The binder covers a surface of its target, a DUF1259 domain-containing protein from Bacillota, where several strands lie beside a helix. Hydrophobic side chains from both make up much of this patch, with charged residues and polar loops around them.

Target sequence: MSKTTNIIGGEVITAAPVCVVQRLRNIDATILGRRTRSPLALPFALSFENNIDGRTLNLGETVILQEEINRFLTALRRRGIIVTAVHNHWLFENPRLMYMHWENVGDPVKFARNSIEAAREARLF

The starting design, a helical minibinder of 64 residues: MTIEEKLGLLSDEKFNEFLAGITRLMFEAPPDPKIDDKVSVALDDFIATGVFDKEKYRAILNSQ

Predicted starting complex, target first:
């Protein structure tokens, strides 16, 4: 994969890039009555940036169903990860789609492992 | 060396390459209490070769 800057609307991004890994959750969802597979609607994403001696700022975002929220929150907290937001994005969706965010500073491999394990424990995957 | 110390040896470009690739492979891999050790083995190879060998590292993460 090219690691060069992407031109978006004529802007060249030349700073050290943020490492982003994303996949879509398999949720059968509609927004305004239309089926969606959009990464704006159904992401599970991790990002890593600002590497200082192998420690990075690590962020997570996922779409999440209401019944999954407390399971995933508990699994993340058991692993020492800060949960920072729980909210909705859309007004007219089916089923109800919520979004969670989590964060830390530390070993990015450990953050990735802990995030994936927490998601599996919570049955997001 | 710890994974943190090993990651600290990489340029920003190589760090991002390894981390993006290994994270994608960790999504594919089965649950494994030893996954950190396997990632460390893959990281040693990446440091030595400079090439993210996706199939080799997938095999490492999926090994028994």
């Amino acid at each position: 994969m090219s690691k060069t800057t992407n031109i978006i609307g004529g802007e060249v991004i030349t700073a050290a890039p943020v490492c982003v890994v994303q996949r879509l959750r398999n949720i059968d969802a509609t927004i305004l009555g239309r089926r969606t597979r959009s990464p704006l609607a159904l992401p599970f994403a991790l990002s890593f940036e600002n590497n200082i001696d192998g420690r990075t700022l690590n962020l997570g975002e996922t779409v999440i169903l209401q019944e999954e929220i407390n399971r995933f929150l508990t699994a993340l907290r058991r692993r020492g990860i800060i949960v920072t937001a729980v909210h909705n994005h859309w007004l007219f969706e089916n089923p109800r789609l919520m979004y969670m965010h989590w964060e830390n500073v530390g070993d990015p491999v450990k953050f990735a492992r802990n995030s994936i394990e927490a998601a599996r424990e919570a049955r997001l995957f | 060396m710890t994974i943190e110390e090993k990651l600290g040896l990489l340029s920003d470009e190589k760090f991002n390459e390894f981390l993006a690739g290994i994270t994608r492979l960790m999504f594919e891999a089965p649950p494994d209490p030893k996954i950190d050790d396997k990632v460390s083995v893959a990281l040693d190879d990446f440091i030595a070769t400079g090439v993210f060998d996706k199939e080799k590292y997938r095999a490492i993460l999926n090994s028994q």

The binder's first helix meets target R55 and D107 to V109, its second lies across the strands and helix, and its third reaches V109 and R113. Each design mutates the template, meaning the best design so far. All structures and outcomes here come from computation, not experiment.

## Design 1: V39A

Binder V39, in the third helix, rests against target V109. Following V39A, the target is predicted to be bound better than by the starting design. Alanine only grazes V109, but new contacts appear elsewhere, including binder E4 with target G54 and binder D12 with target A16. The smaller side chain may let the binder settle differently. V39A is carried forward.

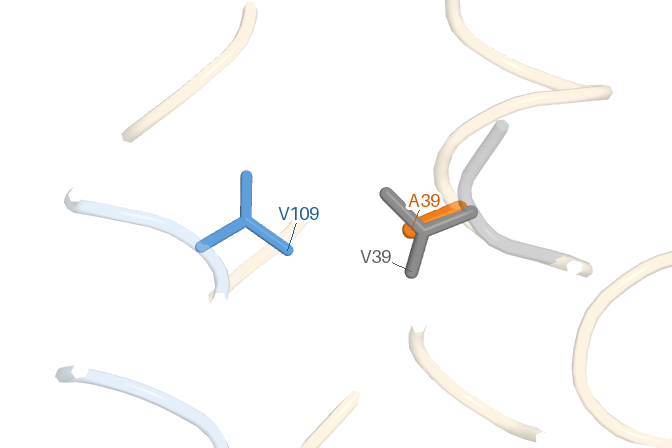
V39A beside target V109, with the old side chain in gray, the new one in orange and target residues in blue. Throughout, dashed lines are the polar contacts of just the one model drawn; the text follows the consensus of the predictions, so the two can differ.

## Design 2: F27M+P31S

Binder F27, in the second helix, contacts target V21, R23, F44, I116 and F125, while P31 in the following loop brushes target R120. The predicted outcome, relative to the template, is a gain. Methionine keeps all those partners except F125, and serine hydrogen-bonds to R120. A flexible hydrophobic side chain and a polar loop residue could each help, but this design cannot separate them. Both join the template.

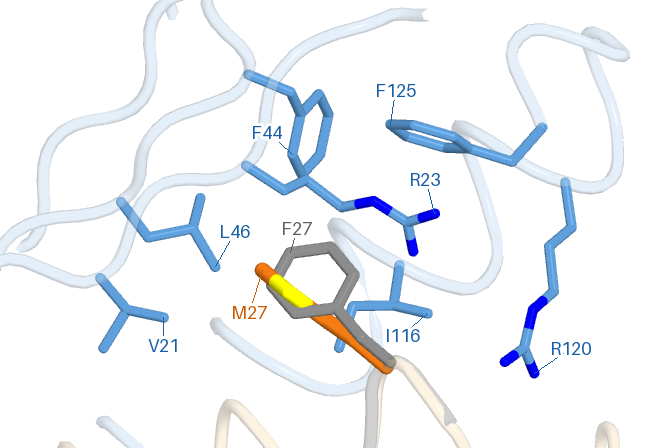
F27M among target V21, R23, F44, L46, I116, R120 and F125.

## Design 3: R24Y

Binder R24, in the second helix, lies against target V21. R24Y is expected to weaken binding. Tyrosine hardly reaches V21, and binder S31 loses its hydrogen bond to target R120. A rigid ring probably cannot follow the surface as arginine's flexible chain does.

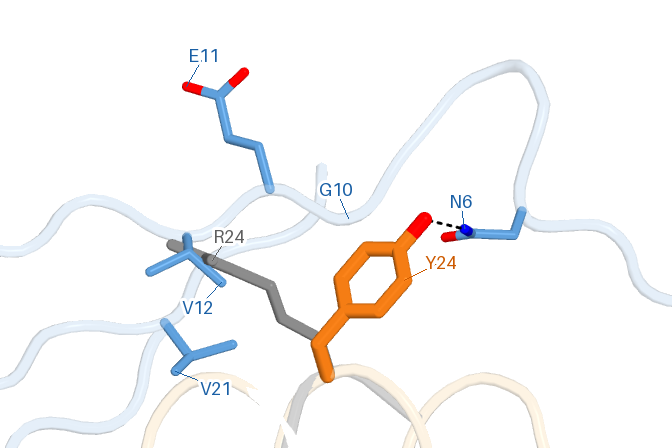
R24Y near target V12 and V21, with the old binder laid onto the new pose.

## Design 4: D12E+F15Y

In the second helix, binder D12 touches target A16, and F15 nestles among target F48, N51, T56 and P108. With D12E+F15Y, modelled binding is far worse than the template's. Glutamate makes only glancing contacts, and tyrosine loses F48 and P108. The added hydroxyl may be unwelcome in this partly hydrophobic site, although neither mutation is tested alone.

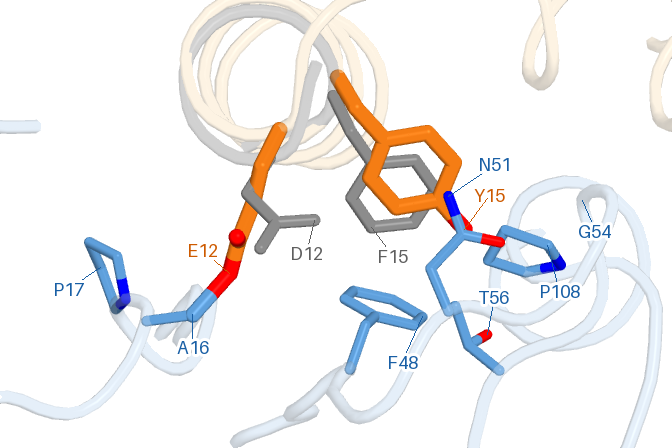
D12E+F15Y with target A16, P17, F48, N51, T56 and P108.

## Design 5: D32S

Binder D32 sits in the loop before the third helix, just within reach of target E117. The computed result of D32S is a large loss. Serine has the same faint contact, so the contacts do not explain this. One possibility is that aspartate supports the loop's own shape.

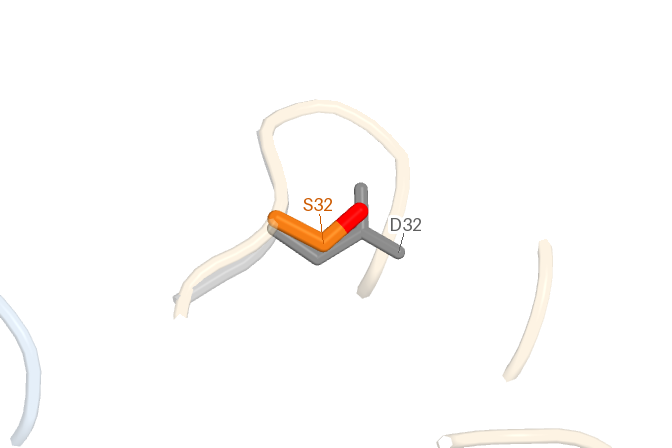
D32S, with no target residue close enough to be drawn.

## Design 6: S40D

Binder S40, in the third helix, has no lasting contact with the target. S40D is expected to improve binding. Aspartate has none either. Elsewhere, binder M27 gains a backbone hydrogen bond to target R23, while binder M26 leaves target R113 and binder S31 loses its bond to target R120. The benefit is presumably indirect, perhaps through charge or a shift in pose. S40D joins V39A, F27M and P31S in the template.

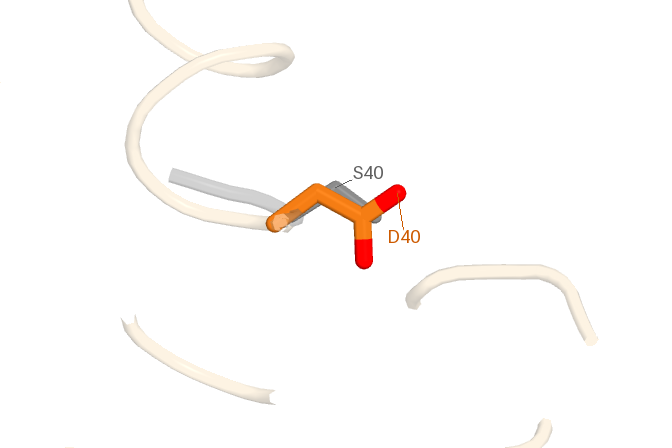
S40D, with no target residue near enough to show.

## Design 7: S31P

Binder S31 now only skims target R120, and S31P restores the original loop residue. Afterward, the target is predicted to be bound far less well than by the template. Yet proline contacts R120 more closely, so added contact need not help. Its constrained backbone may suit the loop poorly, which suggests that serine contributes to the gain in design 2.

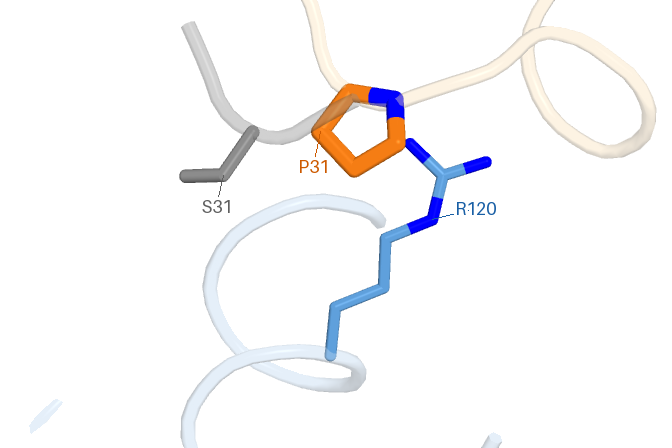
S31P beside target R120.

## Design 8: I35N

Binder I35, in the third helix, leans on target R113. For I35N, the modelled outcome against the template is a large loss. Asparagine still contacts R113, so the difference may lie in chemistry: an arginine has a hydrocarbon stem, which isoleucine can cover better than a polar amide can.

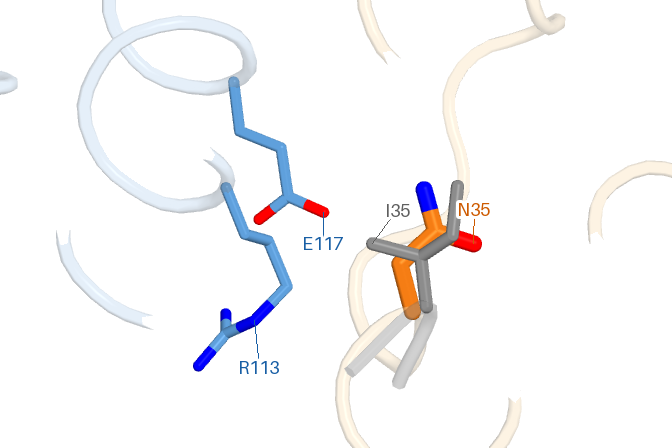
I35N with target R113 and E117.

## Design 9: E13L+L19V

In the second helix, binder E13 grazes target K3, while L19 sits on target F48 and P108. E13L+L19V is expected to weaken binding. L13 makes no steady contact, and V19 keeps both partners and adds target C19. Valine's shorter, branched shape may fit the site or the helix less well, but removing the glutamate could also matter.

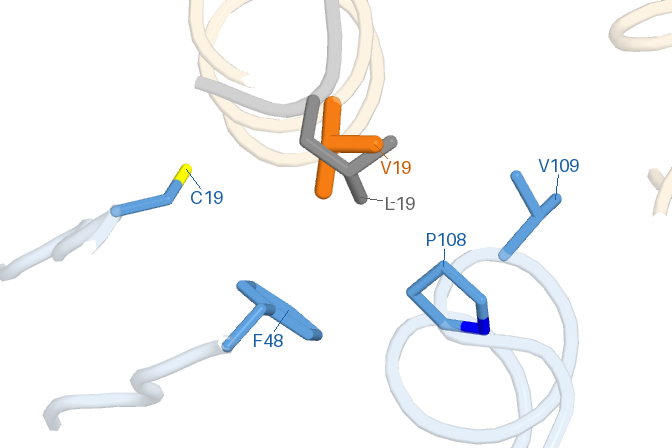
L19V among target C19, F48, P108 and V109.

## Design 10: L19R

Binder L19, against target F48 and P108, now changes alone. Following L19R, predicted binding is far poorer than the template's. The binder can no longer be placed reliably, so there are no new contacts to read. The likely cause is the cost of burying a long, charged side chain among hydrophobic ones.

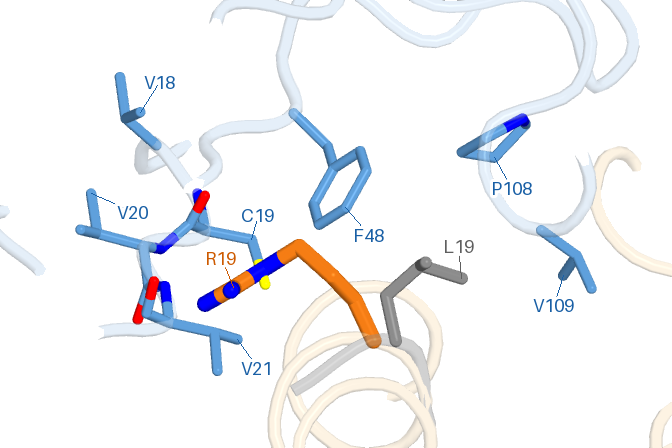
L19R laid onto the earlier design's pose, near target C19, V21, F48 and P108.

## Design 11: D12N

Binder D12 contacts target A16, and D12N removes its charge while keeping its size. The computed outcome is a wash, and the template keeps D12. Asparagine touches A16 more lightly, suggesting that neither this contact nor the charge matters much. That casts more suspicion on F15Y in design 4, without clearing D12E.

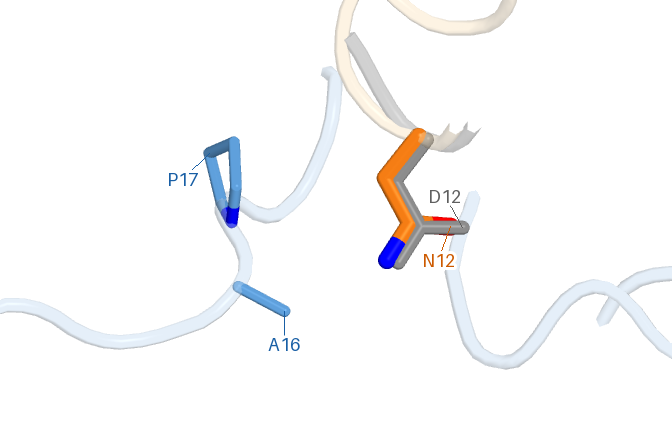
D12N beside target A16 and P17.

## Design 12: E4L

Binder E4, in the first helix, contacts target G54, R55 and D107, forming a salt bridge with R55 but lying near the like charge of D107. E4L is expected to weaken binding. Leucine keeps all three neighbors but cannot form the bridge. The attraction to R55 apparently outweighs any repulsion from D107.

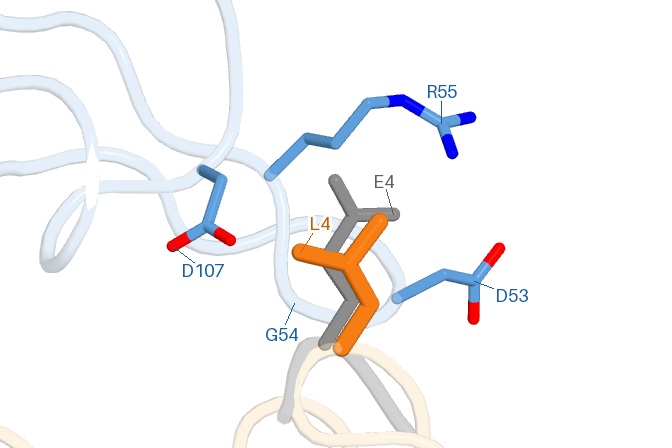
E4L with target D53, G54, R55 and D107.

## Design 13: G8H+A20L

Binder G8, in the first helix, skirts target N51, D53 and G54, and binder A20, in the second, brushes target C19 and V21. With G8H+A20L, the target is predicted to be bound less well. Histidine hydrogen-bonds to D53 and leucine meets V21, but binder L7 and N16 lose their hydrogen bonds to target N51 and P17, respectively. Added bulk at either position may push the binder away from existing partners.

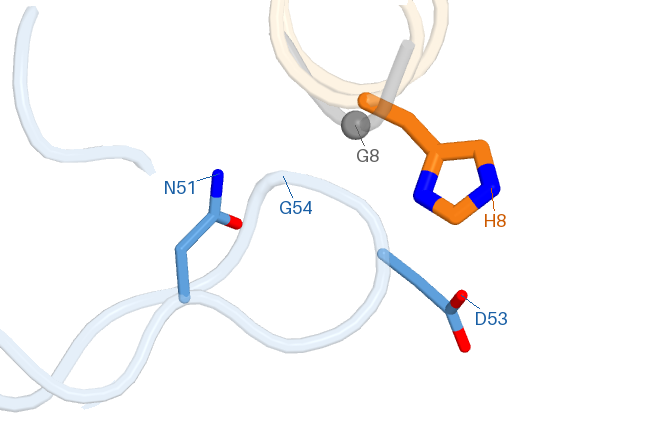
G8H beside target N51, D53 and G54.

## Design 14: A29L+D32N

In the binder's loop, A29 makes a backbone hydrogen bond to target R120, and D32 lightly touches target R113 and E117. Compared with the template, the modelled outcome is a loss. L29 keeps the bond, as backbone atoms need no particular side chain, while N32 has no steady contact. Farther away, binder D12 and N16 lose their links to target A16 and P17, so the altered loop may tilt the binder.

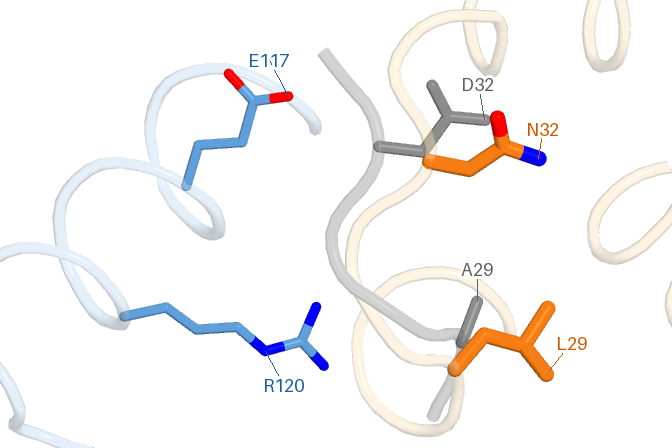
A29L+D32N with target E117 and R120.

## Design 15: E4I+D32N

This design replaces binder E4, the salt-bridge partner of target R55, along with binder D32, near target R113 and E117. The pair is expected to weaken binding. Isoleucine keeps target G54 and D107 but loses R55, and asparagine only grazes E117. Either could be responsible, since other single mutations at both positions are also unfavorable.

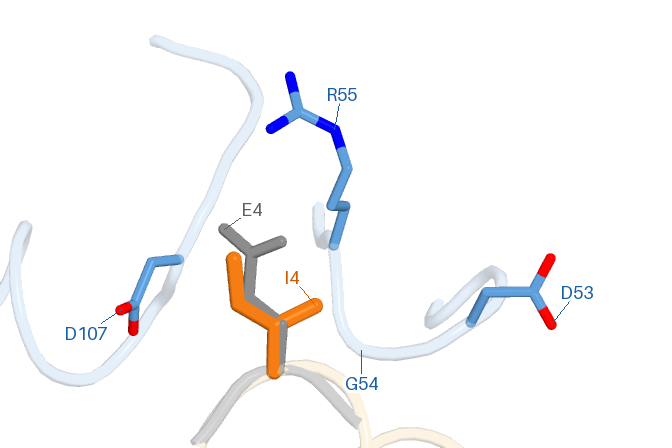
E4I with target D53, G54, R55 and D107.

## Design 16: L19I+M27H

Binder L19 rests on target F48 and P108, and binder M27 on target V21, R23, F44 and I116. Following L19I+M27H, computed binding is worse than the template's. Isoleucine keeps its partners and adds target C19, while histidine hydrogen-bonds to R23 but loses V21. A polar ring may suit this largely hydrophobic patch poorly, or isoleucine, branched near the backbone like valine, may fit less well than leucine.

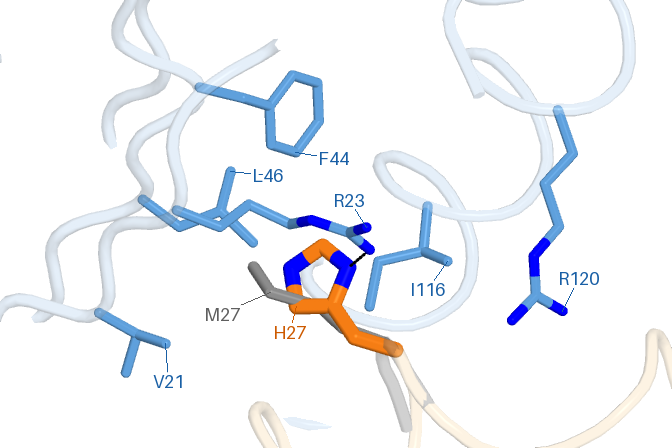
M27H among target V21, R23, F44, L46, I116 and R120.

## Design 17: I35D

I35D puts a negative charge where binder I35 lies against target R113. The predicted outcome is a loss. Aspartate scarcely touches the arginine and forms no salt bridge. Together with I35N, this suggests that the position needs nonpolar bulk, perhaps because neighboring binder D36 already pairs with the charge of R113.

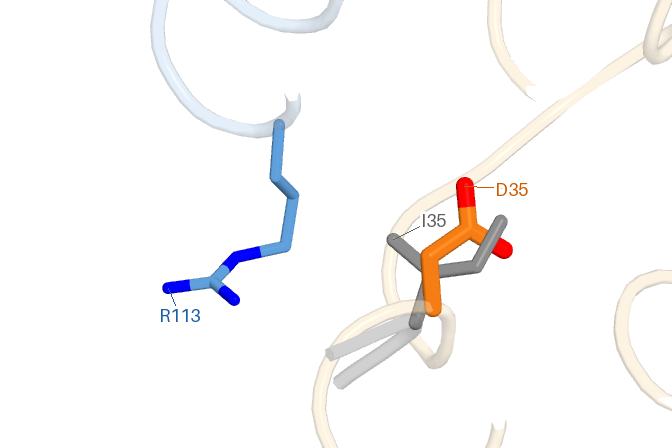
I35D beside target R113.

## Design 18: M26A+P30W

Binder M26, in the second helix, lies on target A112 and I116, while loop residue P30 just reaches target R120. M26A+P30W is expected to weaken binding greatly. No trustworthy pose emerges. Alanine may leave a gap against the target helix, tryptophan may crowd or reshape the loop, or both may happen.

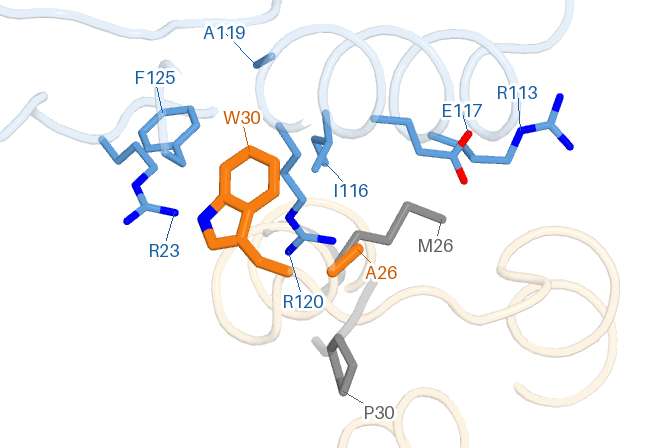
M26A+P30W laid onto the earlier design's pose, near target R113, I116, E117, R120 and F125.

## The resulting binder

The best overall is design 6, which carries F27M+P31S+V39A+S40D. Its interface is modelled with confidence, and it is predicted to bind far better than the starting design.

Final sequence: MTIEEKLGLLSDEKFNEFLAGITRLMMEAPSDPKIDDKADVALDDFIATGVFDKEKYRAILNSQ

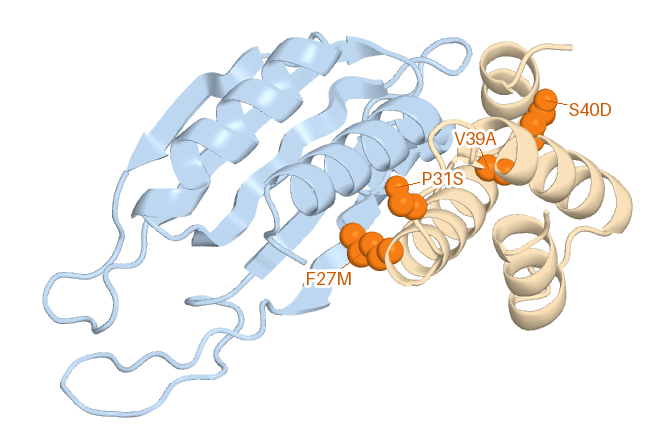
The final complex, with the target in pale blue, the binder in pale orange and the side chains that differ from the start as orange spheres.

The predictions favor a binder whose second helix presents a hydrophobic face: F15 and L19 on target F48 and P108, M26 on target A112 and I116, and M27 among target V21, F44 and I116. Around this core, they favor an acidic residue at binder position 4 to pair with target R55, and nonpolar I35 beside acidic D36 to meet both the stem and the charge of target R113. Backbone hydrogen bonds from binder M26, M27 and A29 engage target R120. At the binder's margins, the preferences are serine over proline at 31, small alanine at 39, and aspartate at 32 and 40, although these make little or no contact. Position 12 tolerates asparagine.

The predictions argue against a buried charge at binder position 19, a polar residue at 35, tyrosine at 24 and a hydrophobic replacement at 4. Less certainly, because the mutations come in pairs, they also discourage tyrosine at 15, valine or isoleucine at 19, alanine at 26, histidine at 27, and extra bulk at 8, 20, 29 or 30.